# Mutating a minibinder against an SRPBCC family protein

The target is a bacterial SRPBCC family protein.

Target sequence: MKVSTQIDINSTKEKVWQVITDIENSANVISGIINIEILHPAEGDFVGLKWRETRKMFGKEAQEIMWITDSKEVHYYQTRAESHGAVYISRLAITEKNNDVVTLEMSFEGQSITLMAKIMSGIFSIFMKKSMRKALEIDLQDIKNYCEAN

Starting minibinder sequence: SKLTKKEKIILKLAEIIKGYDEEGLEELMEQILKEALEEVRKRKKSKKDKELEKILEQLIREEKDFAKSPMFQAFVAFLEEERAKLKKKLKQ

All structures and binding effects described here are computed rather than measured, and they may be mistaken.

## The target's hydrophobic helical surface

Under the binder mutation L33->Y, interaction with the target is predicted to be strongly disfavored relative to the starting design. L33 sits in helix 2 and only grazes the target's M116, yet with tyrosine there the binder has no reliably modelled position on the target. So slight a contact hardly explains the loss. One possibility is that the larger, more polar ring disturbs the packing of the binder's own helices.

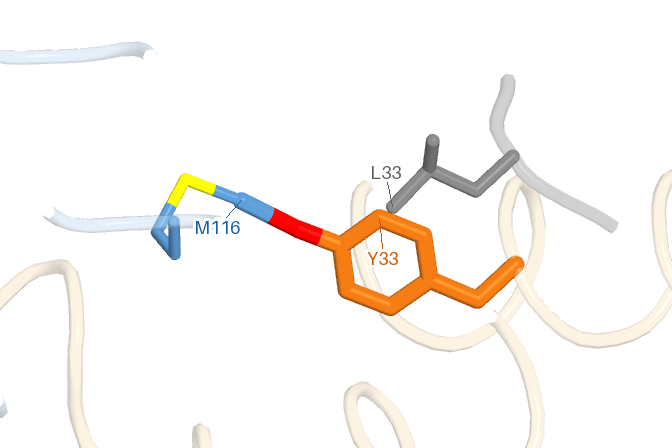
L33->Y beside the target's M116, with the old side chain in gray, the new one in orange and the target in blue. Each close-up shows one of several predicted models, with close polar atoms joined by dashes; a bond that most other predictions lack is treated as absent in the text.

According to the structural model, M71->P greatly decreases binding to the target. M71, early in helix 4, lies against the target's Y88, F108 and F124, and the proline variant yields no dependable complex. Methionine is long and flexible enough to fit among aromatic rings. Proline lacks that reach and also constrains the backbone, and either property could be responsible.

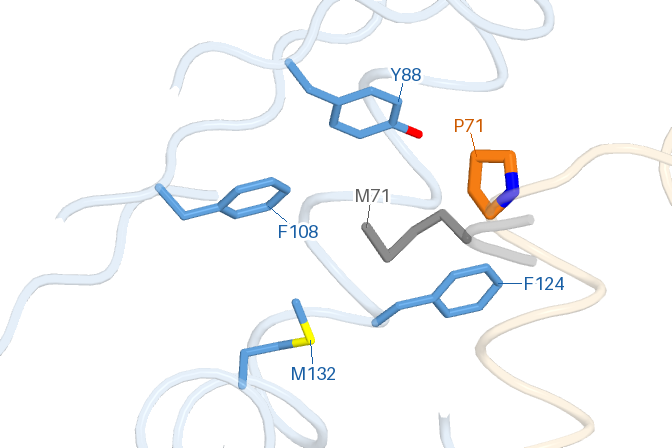
M71->P with the target's Y88, F108, F124 and M132.

For A74->S together with F75->M, the predicted effect on binding is strongly unfavorable. Both positions are in helix 4. A74 touches the target's M57 and F58, whereas serine keeps only F58. F75 spans the target's I123, F124, F127 and M128, while methionine gives up I123 and F127 and picks up M120.

Nearby, the binder's M71 trades the target's Y88 and F108 for M120 and S121, and the binder's F66 loses the target's F124. The hydrophobic center seems to settle into a poorer arrangement, although the effects of the two mutations cannot be separated.

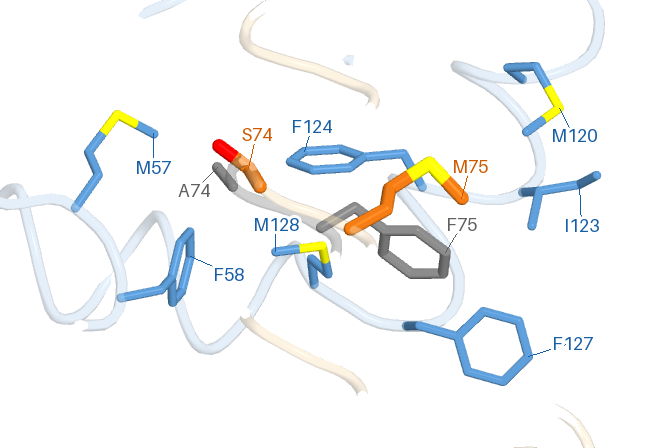
A74->S and F75->M among target residues including M57, F58, F124, F127 and M128.

In this binder, S69->T combined with F75->V is expected to reduce binding sharply. S69, in the loop before helix 4, rests against the target's H84. The variant cannot be placed with confidence, so its new contacts are unknown. Valine is much shorter than phenylalanine and less suited to a helix, which makes lost packing at position 75 a plausible cause, though the threonine may contribute.

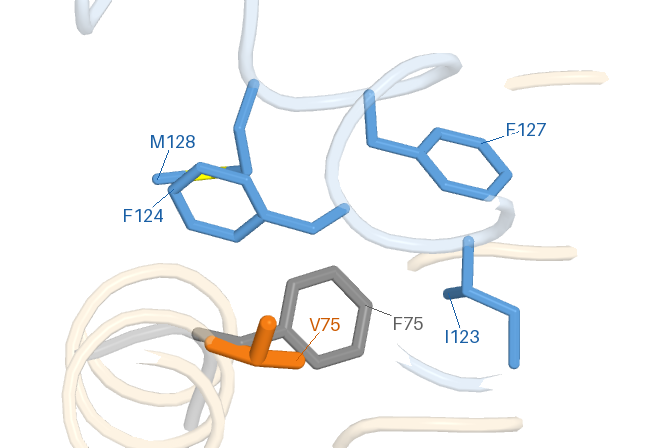
F75->V with the target's I123, F124, F127 and M128.

## The target's F58 loop and the interface rim

The pair I9->R and E81->Y probably impairs binding. I9, in helix 1, packs against the target's F127, which arginine only brushes. In helix 4, tyrosine retains the contact that E81 makes with the target's F58.

The binder gains some contacts, including one from its L13 to the target's F127, but its M71 leaves the target's Y88 and F108 and its F72 leaves the target's M120. A charge beside a hydrophobic patch may be the liability, but neither mutation is tested alone.

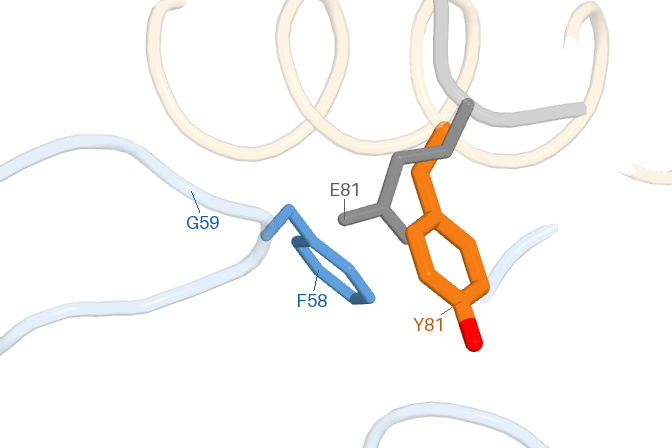
E81->Y beside the target's F58 and G59.

With Q73->R and F78->M, affinity for the target is estimated to be far lower than that of the running best, which is still the starting design. Position 73 in helix 4 makes no lasting target contact with either side chain. F78, on the same helix, nestles among the target's F58, F127, M128 and S131, while methionine merely skims the first three.

The binder's D65 gains hydrogen bonds to the target's H84, and its F72 loses the target's M120. The likeliest reading is that a slender side chain cannot replace a broad ring that bridges a target loop and helix.

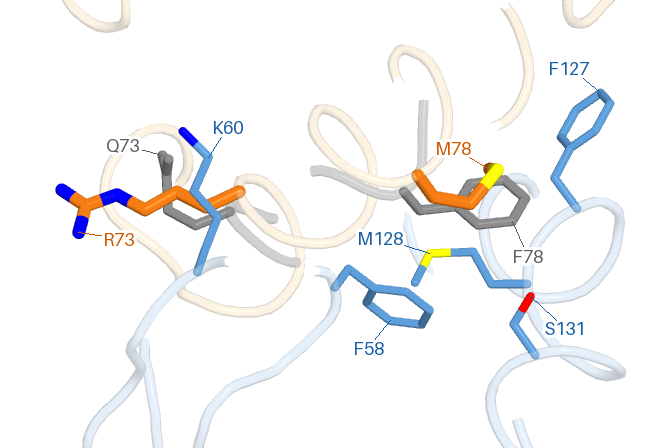
Q73->R and F78->M with the target's F58, K60, F127, M128 and S131.

Under the double mutation E63->A and E81->Q, interaction with the target is predicted to be favored. This variant becomes the running best, and both mutations are carried forward. Their own contacts hardly change: position 63 in helix 3 still grazes the target's M116, and position 81 still lies against the target's F58.

The binder's D65 gains hydrogen bonds to the target's H84, one involving backbone, but these also appear in the preceding variant and so do not ensure an improvement. Removing negative charge near hydrophobic target residues may make these surfaces easier to bury. Which mutation matters more is unresolved.

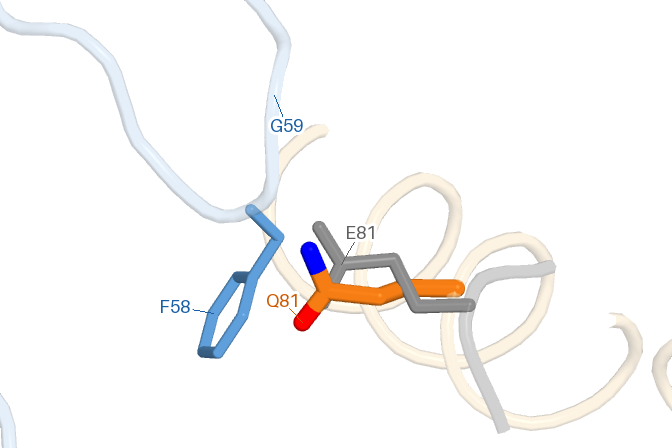
E81->Q beside the target's F58 and G59.

According to the structural model, K18->H leaves binding essentially unaffected. Neither lysine nor histidine at this binder loop position holds a contact with the target, which is consistent with the result. The running best keeps K18.

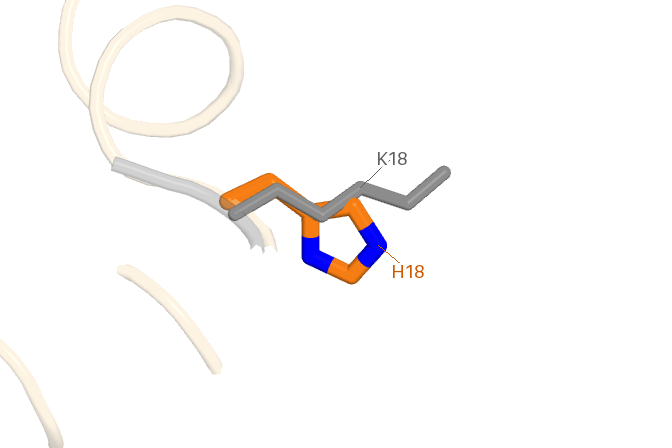
K18->H, with no target residue near enough to be drawn.

## Along binder helices 3 and 4

The computed effect of L59->S with P70->R on binding is strongly unfavorable. L59, in helix 3, covers the target's L115, M116 and I119, whereas the small, polar serine scarcely reaches L115 and M116. P70, at the start of helix 4, has only glancing contacts. Arginine there forms a salt bridge with the target's E64 and a backbone hydrogen bond to its S83.

Among other shifts, the binder's M71 loses the target's F108 and its F72 loses the target's M120. The new polar contacts apparently fail to repay the lost hydrophobic packing, though removing a proline from the start of a helix may have its own cost.

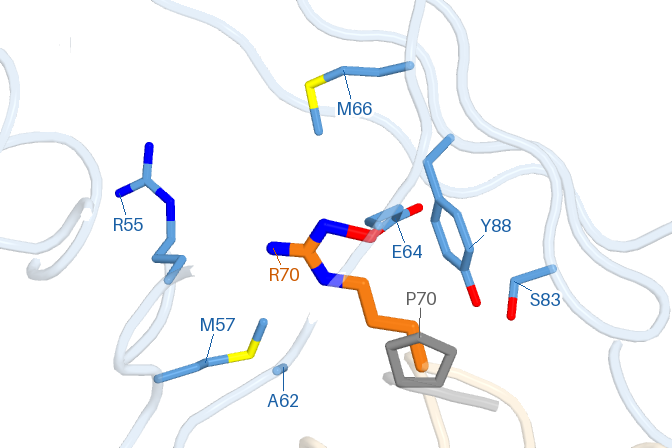
P70->R among target residues including A62, E64, S83 and Y88.

In this binder, K68->S is predicted to reduce binding greatly. K68, at the end of helix 3, lightly touches the target's H84, and serine makes a hydrogen bond to it. However, the binder's D65 loses a hydrogen bond to that same histidine, its M29 loses the target's M116, and its F66 loses the target's A117. Serine favors helices less than lysine does, so it may alter how helix 3 sits. A new hydrogen bond has to be weighed against what shifts around it.

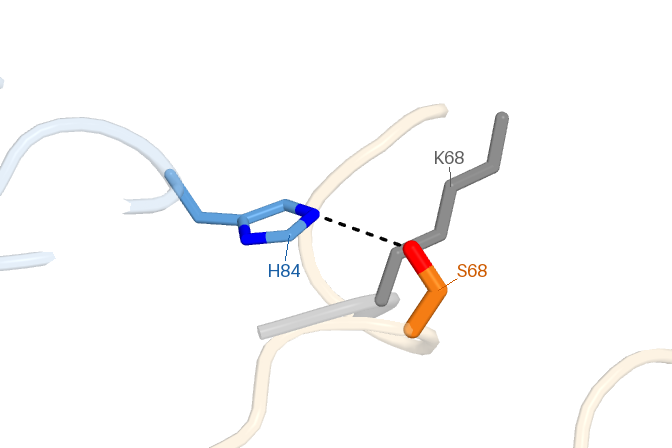
K68->S beside the target's H84.

F78->V probably impairs binding severely. The phenylalanine contacts the target's F58, F127, M128 and S131, and with valine no convincing bound arrangement emerges. This mutation isolates position 78, as the earlier methionine variant does not. Both replacements are hydrophobic, which suggests that the site also needs the size and flat shape of the ring.

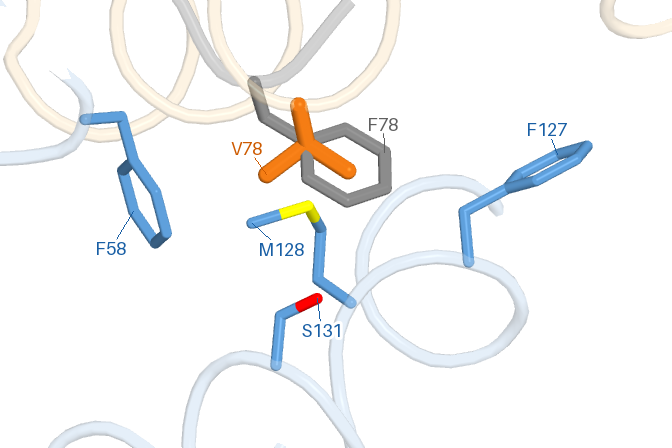
F78->V with the target's F58, F127, M128 and S131.

The affinity of the variant carrying I9->M and E62->Y is estimated to be far below that of the running best. I9 contacts the target's F127. E62, in helix 3, lies against the target's T114, L115 and M116 and hydrogen bonds to the backbone of the last two. The variant's placement is too uncertain to assign contacts.

Backbone NH groups at the start of a helix lack partners within it, and E62 appears to cap the target's helix by supplying a carboxylate. Tyrosine would do this poorly, although a contribution from I9->M cannot be excluded.

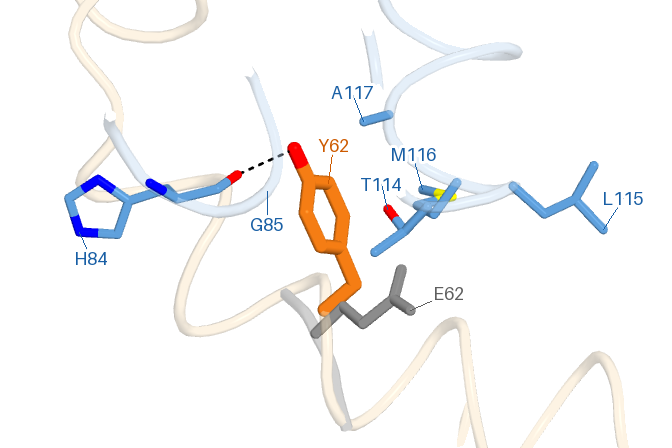
E62->Y with target residues including T114, L115, M116 and A117.

## Around the target's K60 and H84

Under the A74->W mutation, interaction with the target is predicted to be favored. The variant becomes the running best, adding W74 to A63 and Q81. Alanine reaches only the target's M57 and F58. Tryptophan keeps both, extends to the target's R55, K60 and A62, and hydrogen bonds to the backbone of K60.

The indole seems to suit this site because it can cover methionine and the aliphatic stems of arginine and lysine while offering an NH donor. The binder's E22 also gains a salt bridge with the target's K60, and its P70 settles against the target's A62 and E64, while its F72 loses the target's F124. A small interface residue can thus mark room for a larger one.

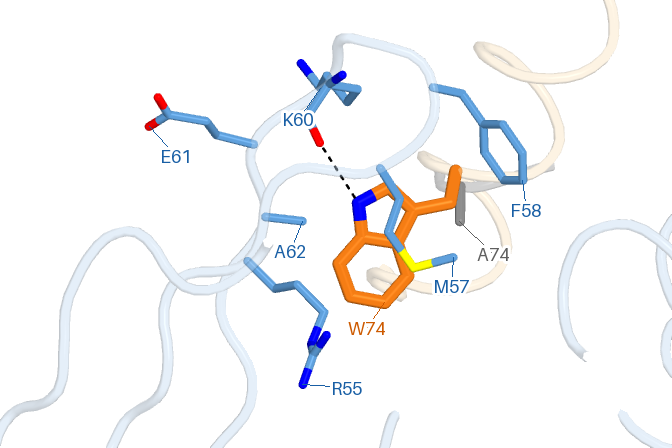
A74->W with the target's R55, M57, F58, K60, E61 and A62.

According to the structural model, E22->D with S69->A leaves binding about the same, and neither is carried forward. The shorter aspartate in helix 2 preserves the salt bridge with the target's K60, and alanine preserves the loop's contact with the target's H84. The binder's M71 additionally reaches the target's M132. Unless opposing effects cancel, neither the length of the acid nor the serine hydroxyl is critical.

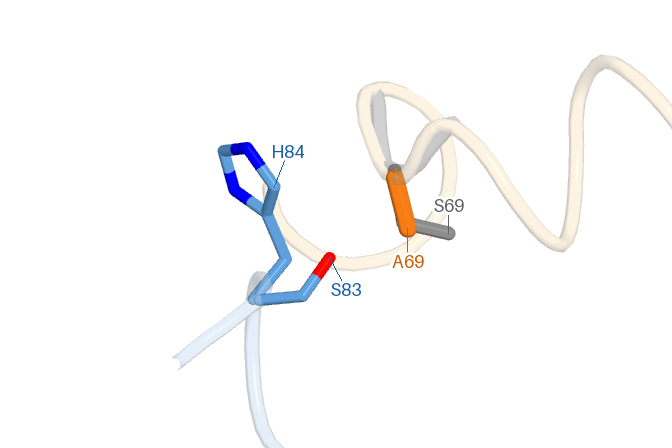
S69->A beside the target's S83 and H84.

## The target helix at L115 and the neighboring surface

For Q58->F, the predicted effect on binding is strongly unfavorable. The binder's Q58, in helix 3, leans on the target's L115, whereas phenylalanine finds no stable target contact. The binder's E62 also loses its hydrogen bond to the backbone of the target's L115. A hydrophobic neighbor does not guarantee that a ring will fit, and this one seems to go unused while disturbing the helix cap.

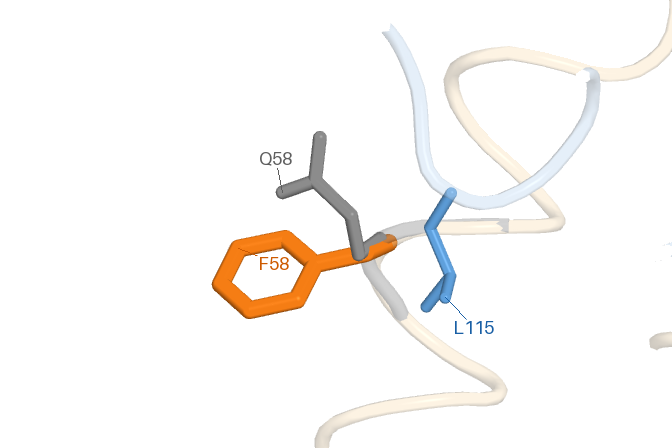
The binder's Q58->F beside the target's L115.

In this binder, F66->M is expected to reduce binding. F66, in helix 3, contacts the target's M116, A117, M120 and F124, and methionine keeps all but F124. The binder's E22 also loses its salt bridge with the target's K60, and its F75 loses a contact with the target's M120. Methionine appears to be a partial substitute, preserving hydrophobic cover without the contact between aromatic rings.

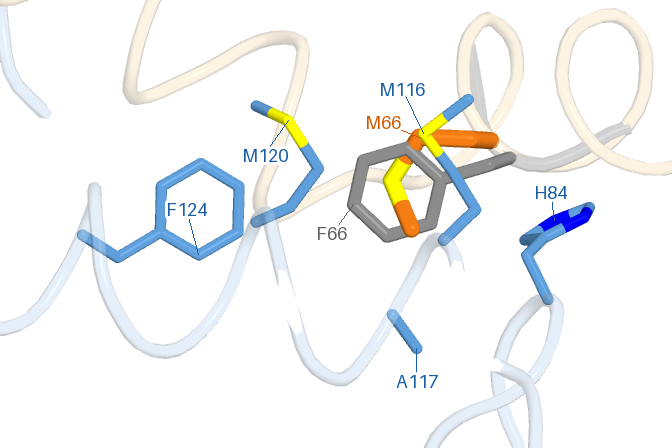
F66->M with the target's H84, M116, A117, M120 and F124.

Q73->L probably makes little difference to binding, and it is not retained. In the running best, Q73 now rests against the target's K60, which leucine only grazes. This contact seems to contribute little, perhaps because other binder residues already engage that lysine.

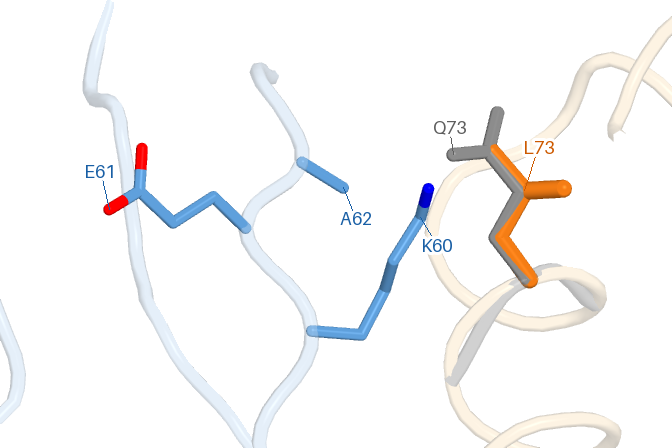
Q73->L with the target's K60, E61 and A62.

With I10->M and E62->F, affinity is estimated to be far lower than that of the running best. In helix 1, methionine maintains the contact of I10 with the target's F127. Phenylalanine at position 62 keeps only the target's T114, losing the packing against M116 and the backbone hydrogen bonds to L115 and M116.

The binder's L13 gains the target's F127 and its Q81 hydrogen bonds to the backbone of the target's F58, while its F75 loses the target's M120. Loss of the helix cap would explain both this variant and the one containing E62->Y, although neither changes E62 alone.

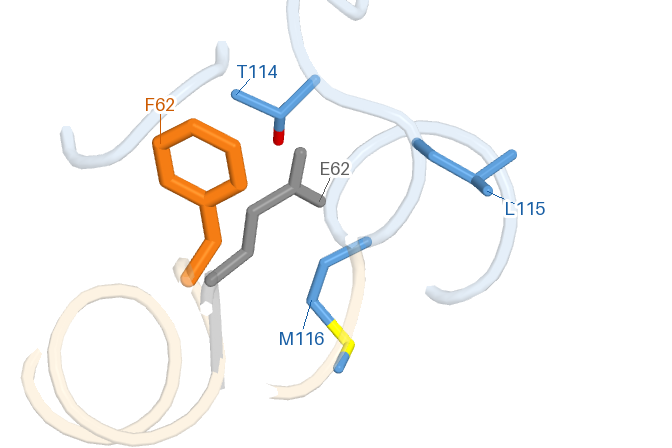
E62->F with the target's T114, L115 and M116.

## The interface as a whole

The best design overall carries E63->A, A74->W and E81->Q. It is predicted to bind far better than the starting design, and its interface is modelled with confidence.

Final sequence: SKLTKKEKIILKLAEIIKGYDEEGLEELMEQILKEALEEVRKRKKSKKDKELEKILEQLIREAKDFAKSPMFQWFVAFLEQERAKLKKKLKQ

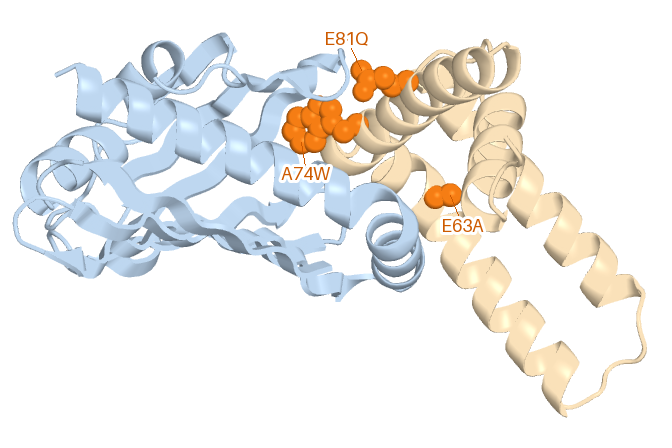
The whole final complex, with the target in pale blue, the binder in pale orange and the side chains changed by E63->A, A74->W and E81->Q as orange spheres.

The predictions favor a binder that covers the target's helical surface from L115 to M128 with large hydrophobic side chains. Single mutations support phenylalanine at binder positions 66 and 78, and methionine over proline at 71. Paired mutations point less directly to keeping L59 and F75. Beside this core, tryptophan is favored at binder position 74, where it spreads over the target's surface from R55 to A62.

Among polar residues, the predictions favor glutamate at binder position 62 to meet the target's helix backbone, glutamine at 58 beside it, and lysine at 68 near the target's H84. Neutral residues at binder positions 63 and 81 are favored as a pair, while positions 18, 22, 69 and 73 each appear to tolerate some change.

The predictions argue against shrinking the hydrophobic anchors, placing aromatic rings at binder positions 33, 58 or 62, and gaining a hydrogen bond or salt bridge at the expense of the surrounding packing.